Client: A loop tyrosine stands out at this site on the target, an archaeal acylphosphatase. What suits the surface around it?

The target sequence: MKRVHLFISGKVQGVYFRAFVKENAENMDVKGWVRNTDKGVEVLAEGTEENIEVLLKNCEEGSPTSLVENLEITEGKYTGEFNKFAILR

The starting 90-residue minibinder: GELNIMITFKSEKDAKEAKEIIENLLKGKDVDVDMNQLGDNYFVEVIPVEKKEVNEDKPYNPKTKKEVDKIVALMKKKYGVPVEVHESSQ

The predicted pose of the binder on its target:
Amino acid sequence: MKRVHLFISGKVQGVYFRAFVKENAENMDVKGWVRNTDKGVEVLAEGTEENIEVLLKNCEEGSPTSLVENLEITEGKYTGEFNKFAILR
Amino acid sequence: GELNIMITFKSEKDAKEAKEIIENLLKGKDVDVDMNQLGDNYFVEVIPVEKKEVNEDKPYNPKTKKEVDKIVALMKKKYGVPVEVHESSQ
Repeated sequence: MKRVHLFISGKVQGVYFRAFVKENAENMDVKGWVRNTDKGVEVLAEGTEENIEVLLKNCEEGSPTSLVENLEITEGKYTGEFNKFAILR
Repeated sequence: GELNIMITFKSEKDAKEAKEIIENLLKGKDVDVDMNQLGDNYFVEVIPVEKKEVNEDKPYNPKTKKEVDKIVALMKKKYGVPVEVHESSQ
């Protein structure tokens, strides 16, 4: 089990990116949340190492309507605190 | 589940007007209404959101199908534009 904290920049707001992240996370039983920030999109995710790696690849590619310019990754220690994947305000 | 809407416009003016109309229709609801551009398209996105309530055990499930149907119908009637609706498993 793995925990990652992502900061994603580019044309990633208002282009279905948060919903894209949530759909990918739910399909892979990845838990956590995604939200818009002042400068982009922030993700906090927990799951198996394999599924987290797939999520990261999907975030780098982005949704068809988005343009991902940078993805900053911070690895943390798994906590098990999440029971779903949510879009937060 | 939750219903997400994306509306694609060829006109920035129409997208801005639609964003304001939708914001007014959904005033007081837990949704984000955002606009952006990619190429020649202007997107207006309507997404249900949650407040960060780490200890609340109540299910959040905005059953807004009636409101989504109303917005979809209005955008098609007023602008004649494509409207995508996606249901998540929330």

Consultant: The structures and outcomes here are all computed, so every claim about binding is a prediction rather than a measurement. The binder's strands initially lie against target Tyr16 and Arg18, while a binder loop follows the target's tail. Each round mutates the reference, meaning the best binder so far, and is compared with it.

Client: What about glutamate in place of Val49 and aspartate in place of Gln90?

Consultant: The pair is expected to hurt. Binder Val49 rests against target Leu88 and Arg89, where a charged replacement may fit poorly. The variant has no reliable placement, and neither mutation can be singled out.

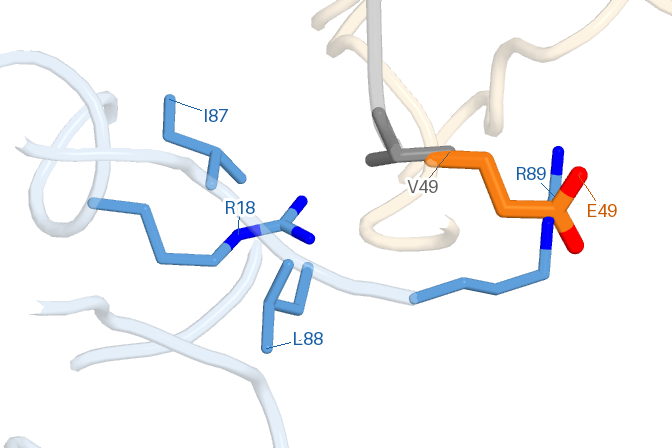
Glutamate in place of Val49, overlaid on the earlier pose near target Leu88 and Arg89, with the old side chain gray, the new orange and target residues blue. These views use one predicted model apiece and draw its polar contacts as dashes; the text counts only contacts that most of the models share.

Client: Leucine in place of Met6, with glutamine in place of Asn36?

Consultant: This is expected to help, and becomes the reference. Binder Leu6 keeps a nonpolar contact with target Tyr16, and binder Gln36 stays against target Val15. Hydrogen bonds and a salt bridge are lost, so the contacts leave the gain unexplained.

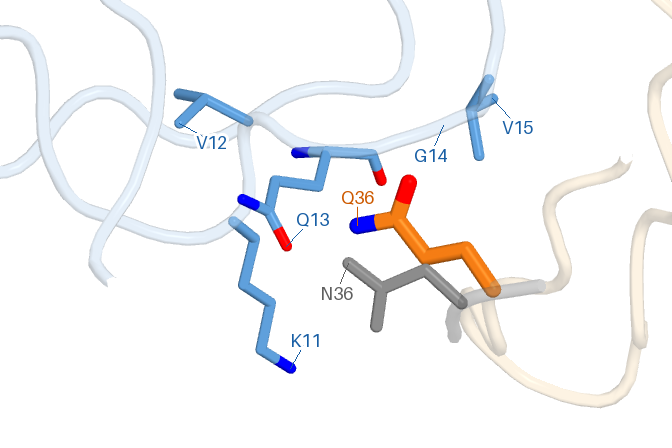
Glutamine in place of Asn36, beside target Gln13, Gly14 and Val15.

Client: Valine in place of Leu6, phenylalanine in place of Glu45 and arginine in place of Glu50?

Consultant: They are expected to hurt badly. Binder Glu45 hydrogen-bonds to the target backbone at Val15 and Tyr16, and binder Glu50 pairs with target Lys84. Neither replacement offers that chemistry, which may be why no dependable pose emerges.

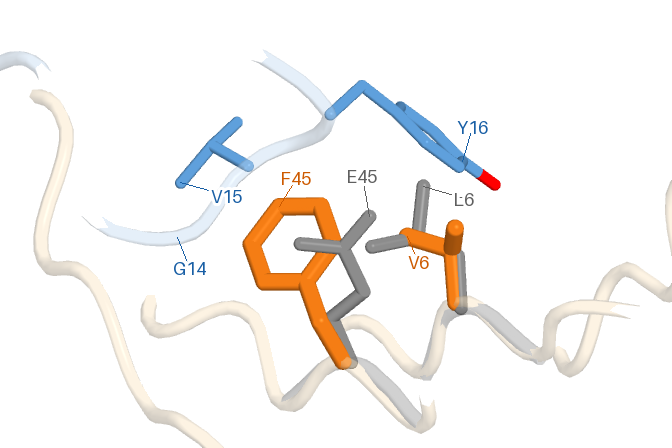
Phenylalanine and valine in place of Glu45 and Leu6, overlaid near target Gly14 to Tyr16.

Client: Tyrosine in place of Leu6 and glutamate in place of Asp34?

Consultant: That is expected to hurt greatly. Binder Leu6 touches target Tyr16, and binder Asp34 bridges to target Arg18. Larger side chains could crowd these spots, though the variant's placement is uncertain.

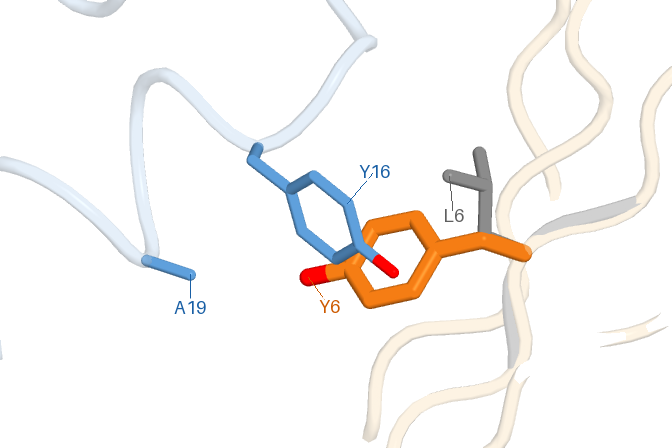
Tyrosine in place of Leu6, overlaid near target Tyr16 and Ala19.

Client: Just tyrosine in place of Phe43?

Consultant: It is expected to hurt severely. Binder Phe43 has no steady target contact in this reference, so the contacts do not explain why an added hydroxyl leaves the pose unresolved.

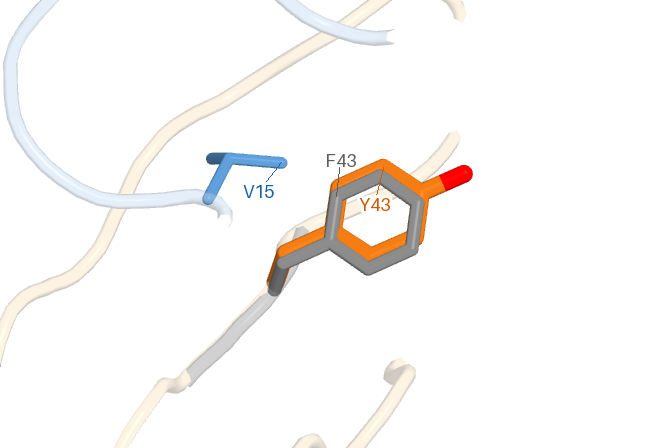
Tyrosine in place of Phe43, overlaid near target Val15.

Client: Alanine in place of Val46, and glutamates in place of Lys51 and Lys52?

Consultant: These are expected to help greatly, and all carry forward. Binder Lys52 sits near target Arg35, positive against positive, whereas its replacement lies against target Leu88. Binder Glu51 gains a salt bridge to target Arg89. Better charge matching is a plausible cause, though no mutation is isolated.

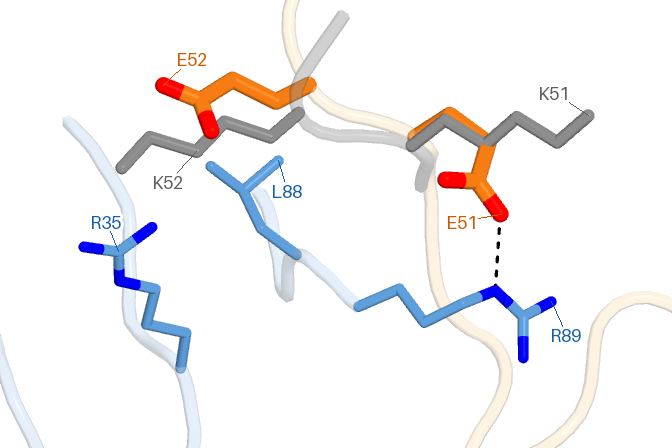
Glutamates in place of Lys51 and Lys52, with target Arg35, Leu88 and Arg89.

Client: Proline in place of Leu6, and isoleucines in place of Phe43 and His86?

Consultant: The set is expected to hurt badly. The binder shifts, its positions 6 and 86 leave target Tyr16, and its position 43 leaves target Thr65. Proline, lacking a backbone amide hydrogen, may also disturb the first strand.

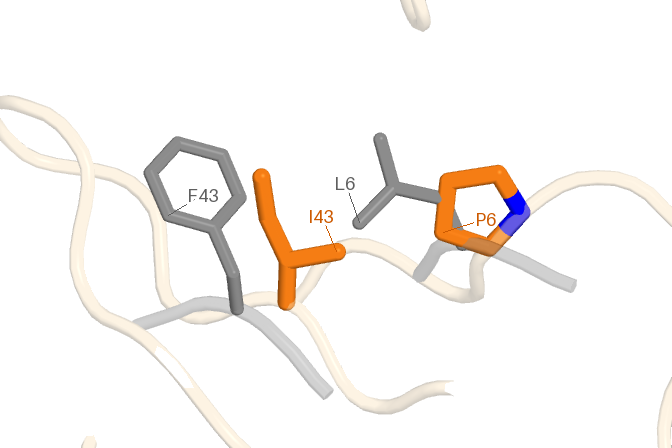
Isoleucine and proline in place of Phe43 and Leu6, with the old binder overlaid on the new pose.

Client: Glutamine in place of Leu6, isoleucine in place of Glu45 and methionine in place of Gln90?

Consultant: This round is expected to hurt greatly, with no trustworthy pose. Binder Glu45 engages both target Arg18 and the target backbone at Tyr16. Isoleucine can make neither polar interaction, which probably contributes.

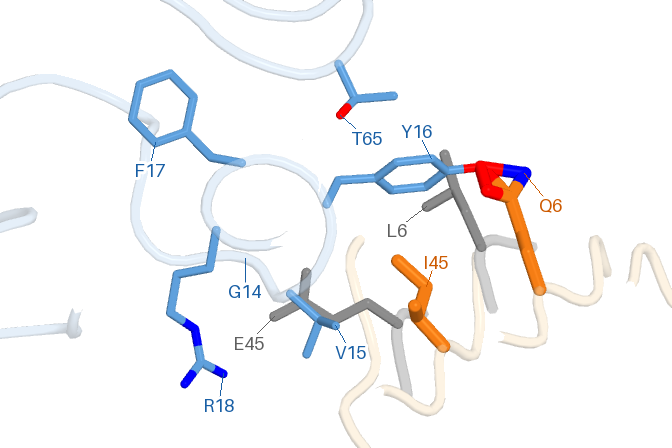
Isoleucine and glutamine in place of Glu45 and Leu6, near target Tyr16 and Arg18.

Client: Serine in place of Leu38, tyrosine in place of His86 and histidine in place of Ser88?

Consultant: They are expected to hurt substantially. Binder Leu38 nestles against target Lys11 and Ser66, while serine hardly reaches the target. Binder Asn4 and Leu6 also lose target Tyr16. New contacts, including binder His88 against target Lys22 and Glu23, apparently cannot compensate.

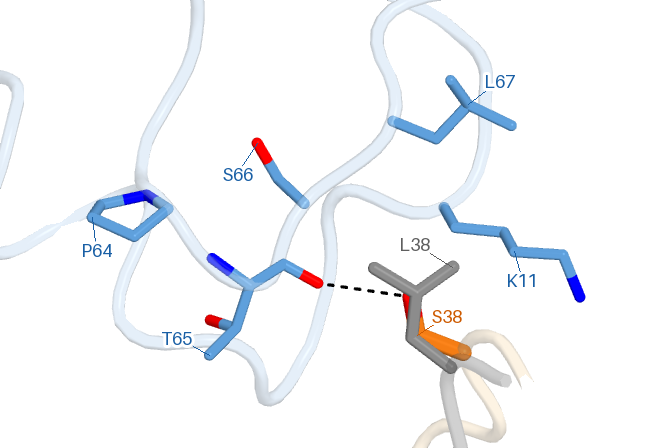
Serine in place of Leu38, near target Lys11, Thr65 and Ser66.

Client: Glutamine in place of Asp32, and alanines in place of Glu52 and Gln90?

Consultant: That is expected to hurt severely, leaving the placement doubtful. Binder Asp32 bridges target Arg18 and Arg89, so neutralizing it may be costly. The alanines also shorten side chains that touch target Leu88 and Glu26.

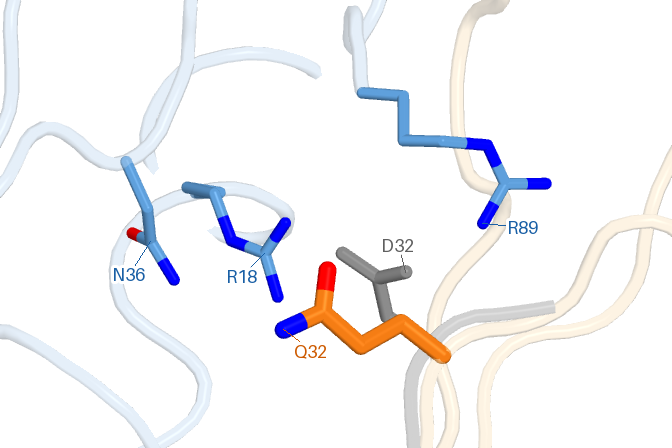
Glutamine in place of Asp32, overlaid near target Arg18 and Arg89.

Client: Proline in place of Val49?

Consultant: Alone, it is expected to hurt greatly. Binder Val49 touches target Arg89, and neighbouring binder Glu50 pairs backbone to backbone with the target's tail. Proline may distort that stretch, although no clear pose shows how.

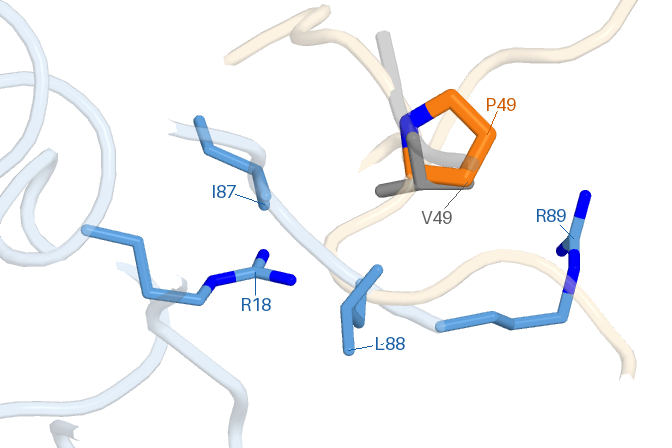
Proline in place of Val49, overlaid near target Ile87 to Arg89.

Client: Aspartate in place of Glu2 and arginine in place of Ser88?

Consultant: Together they are expected to hurt badly, and the pose is unsettled. Binder Glu2 pairs with target Lys22. Aspartate may fall short, while arginine could bring positive charge near that same lysine.

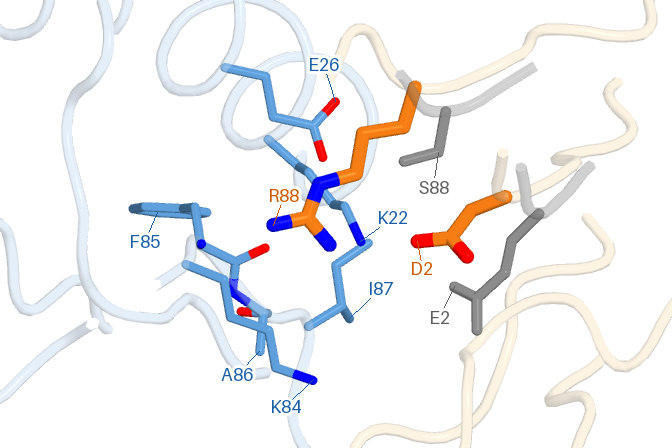
Arginine and aspartate in place of Ser88 and Glu2, overlaid near target Lys22 and Glu26.

Client: Glutamine in place of Asp30, glycine in place of Asp34 and arginine in place of Glu51?

Consultant: These are expected to make little difference, so the reference stays. Binder positions 30 and 51 lose salt bridges to target Arg89, and binder position 34 loses its bridge to target Arg18. Perhaps binder Asp32, which reaches both arginines, makes those bridges dispensable.

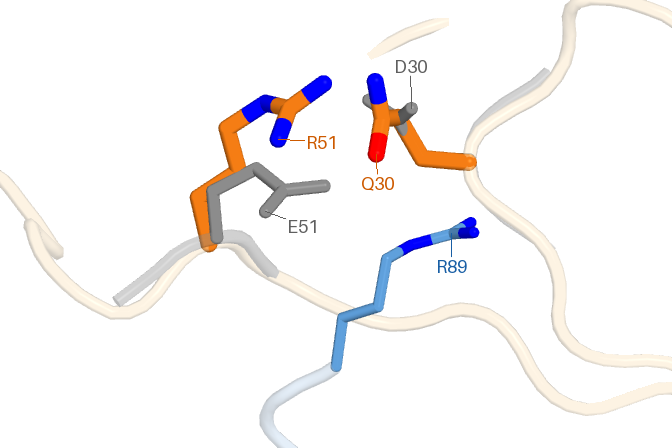
Arginine and glutamine in place of Glu51 and Asp30, near target Arg89.

Client: Aspartate in place of Gln36?

Consultant: The mutation is expected to help, and is kept. Binder Gln36 lies against target Lys11, Gly14 and Val15. Aspartate retains the glycine contact and forms a salt bridge with the lysine, suggesting that negative charge suits this spot.

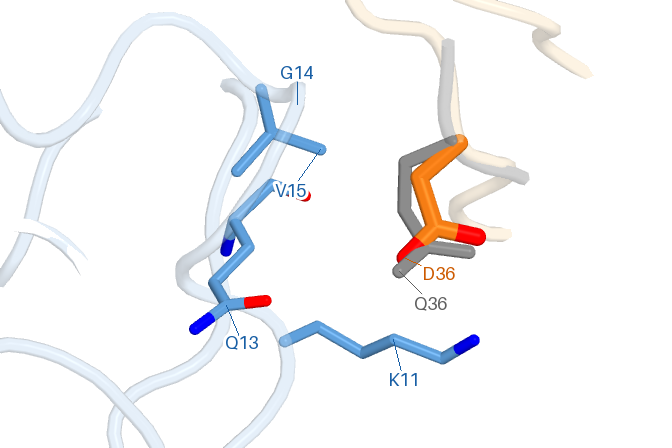
Aspartate in place of Gln36, beside target Lys11 and Gly14.

Client: Asparagine in place of Leu38, tyrosine in place of Pro48, methionine in place of Lys63 and arginine in place of His86?

Consultant: This combination is expected to help, and becomes the reference. Binder Asn38 trades leucine's packing for hydrogen bonds to the target backbone at Thr65 and Ser66. Binder Arg86 keeps target Tyr16 and adds a salt bridge to target Glu23. The other two mutations make little or no contact. The new polar links may outweigh the bridges lost by binder Asp30 and Asp36, but the credit cannot be divided.

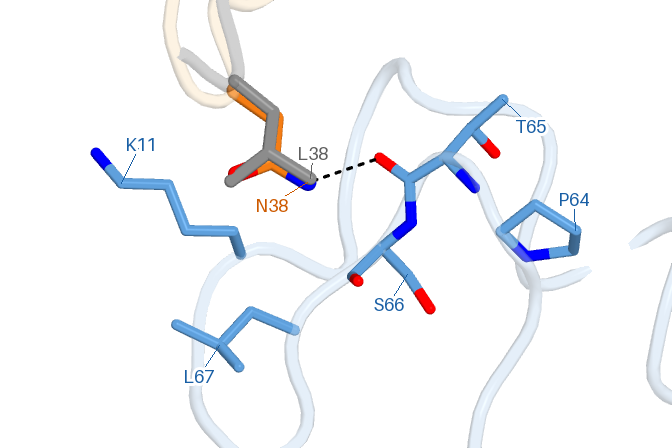
Asparagine in place of Leu38, beside target Lys11, Thr65 and Ser66.

Client: Arginine in place of Leu6 and asparagine in place of Asp30?

Consultant: They are expected to hurt greatly. Binder Leu6 sits against target Tyr16, which arginine only grazes. Binder position 30 is marginal before and after, so the lost nonpolar packing seems the likelier cause.

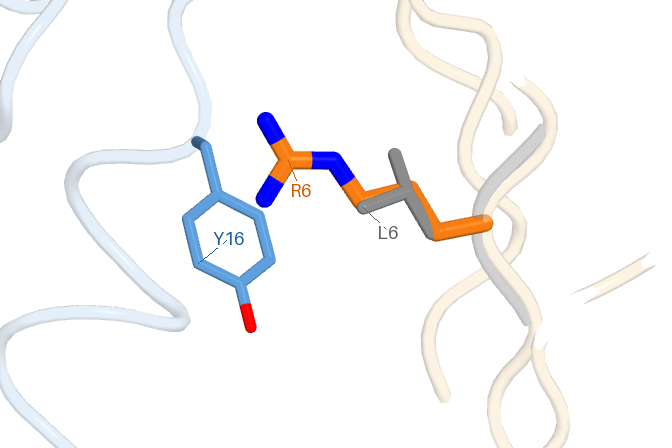
Arginine in place of Leu6 near target Tyr16, with the old binder overlaid on the new pose.

Client: Valine in place of Lys29, glutamate in place of Asp32, serine in place of Asp34 and leucine in place of Glu50?

Consultant: This round is expected to hurt severely. The three original acids pair with target Arg18, Arg89 and Lys84. Altering them together may unravel that network, though no credible pose confirms it.

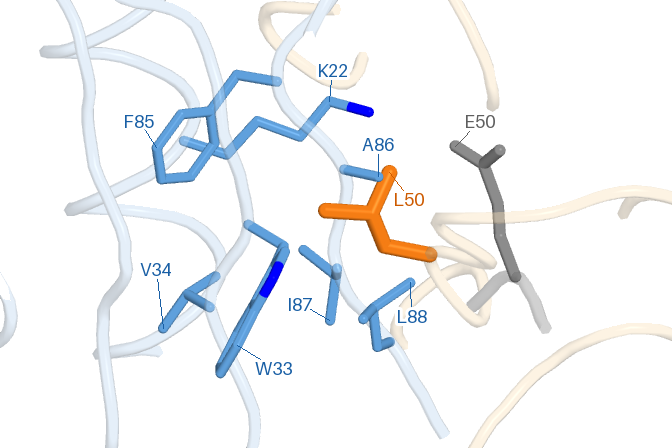
Leucine in place of Glu50, overlaid near target Phe85 to Leu88.

Client: Tyrosine in place of Glu50?

Consultant: It is expected to hurt badly. Tyrosine keeps the backbone pairing with target Ile87 and Arg89 and adds packing, but the salt bridge to target Lys84 becomes a hydrogen bond. Binder Ser88 and Ser89 also lose hydrogen bonds to target Glu26. Charge seems to matter more here than bulk.

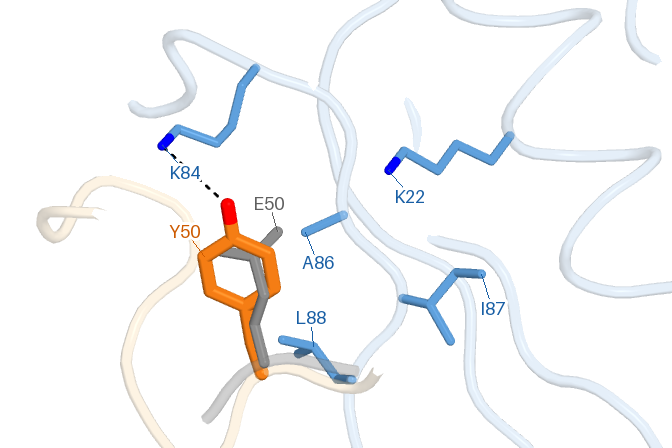
Tyrosine in place of Glu50, near target Lys84, Ala86 and Leu88.

Client: Which design comes out best?

Consultant: The reference carrying binder Leu6, Asp36, Asn38, Ala46, Tyr48, Glu51, Glu52, Met63 and Arg86. It is predicted to be far better than the start, with a confidently modelled interface.

Its sequence: GELNILITFKSEKDAKEAKEIIENLLKGKDVDVDMDQNGDNYFVEAIYVEEEEVNEDKPYNPMTKKEVDKIVALMKKKYGVPVEVRESSQ

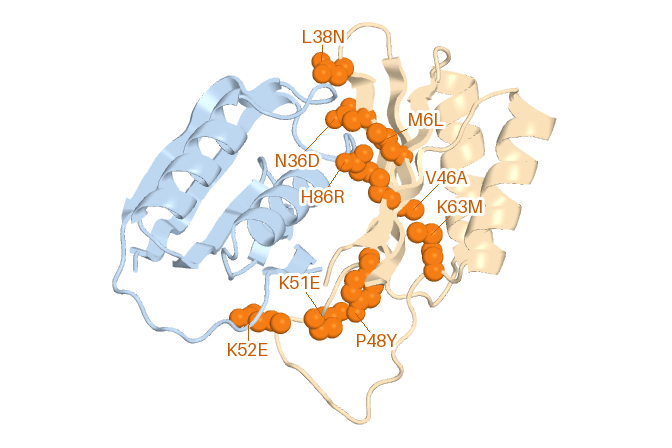
The whole final complex, target pale blue and binder pale orange, with side chains that differ from the start as orange spheres.

Client: So what does this target want from a binder?

Consultant: The predictions favor surrounding target Tyr16 with binder Asn4, Leu6, Ile47 and Arg86, with binder Glu45 hydrogen-bonding to its backbone. They favor acids facing the basic patch: binder Asp32 and Glu45 at target Arg18, and binder Glu50 at target Lys84, in an acidic loop that pairs with the target's tail. At the edges, they favor binder Asp36, Asn38 and Phe43, offering a short acid, a hydrogen-bonding amide and a plain aromatic ring.

They disfavor proline at binder position 49 and tyrosine at 43 or 50. Less certainly, since those mutations come in groups, they also disfavor replacing binder Leu6, altering Asp32 or making position 45 hydrophobic.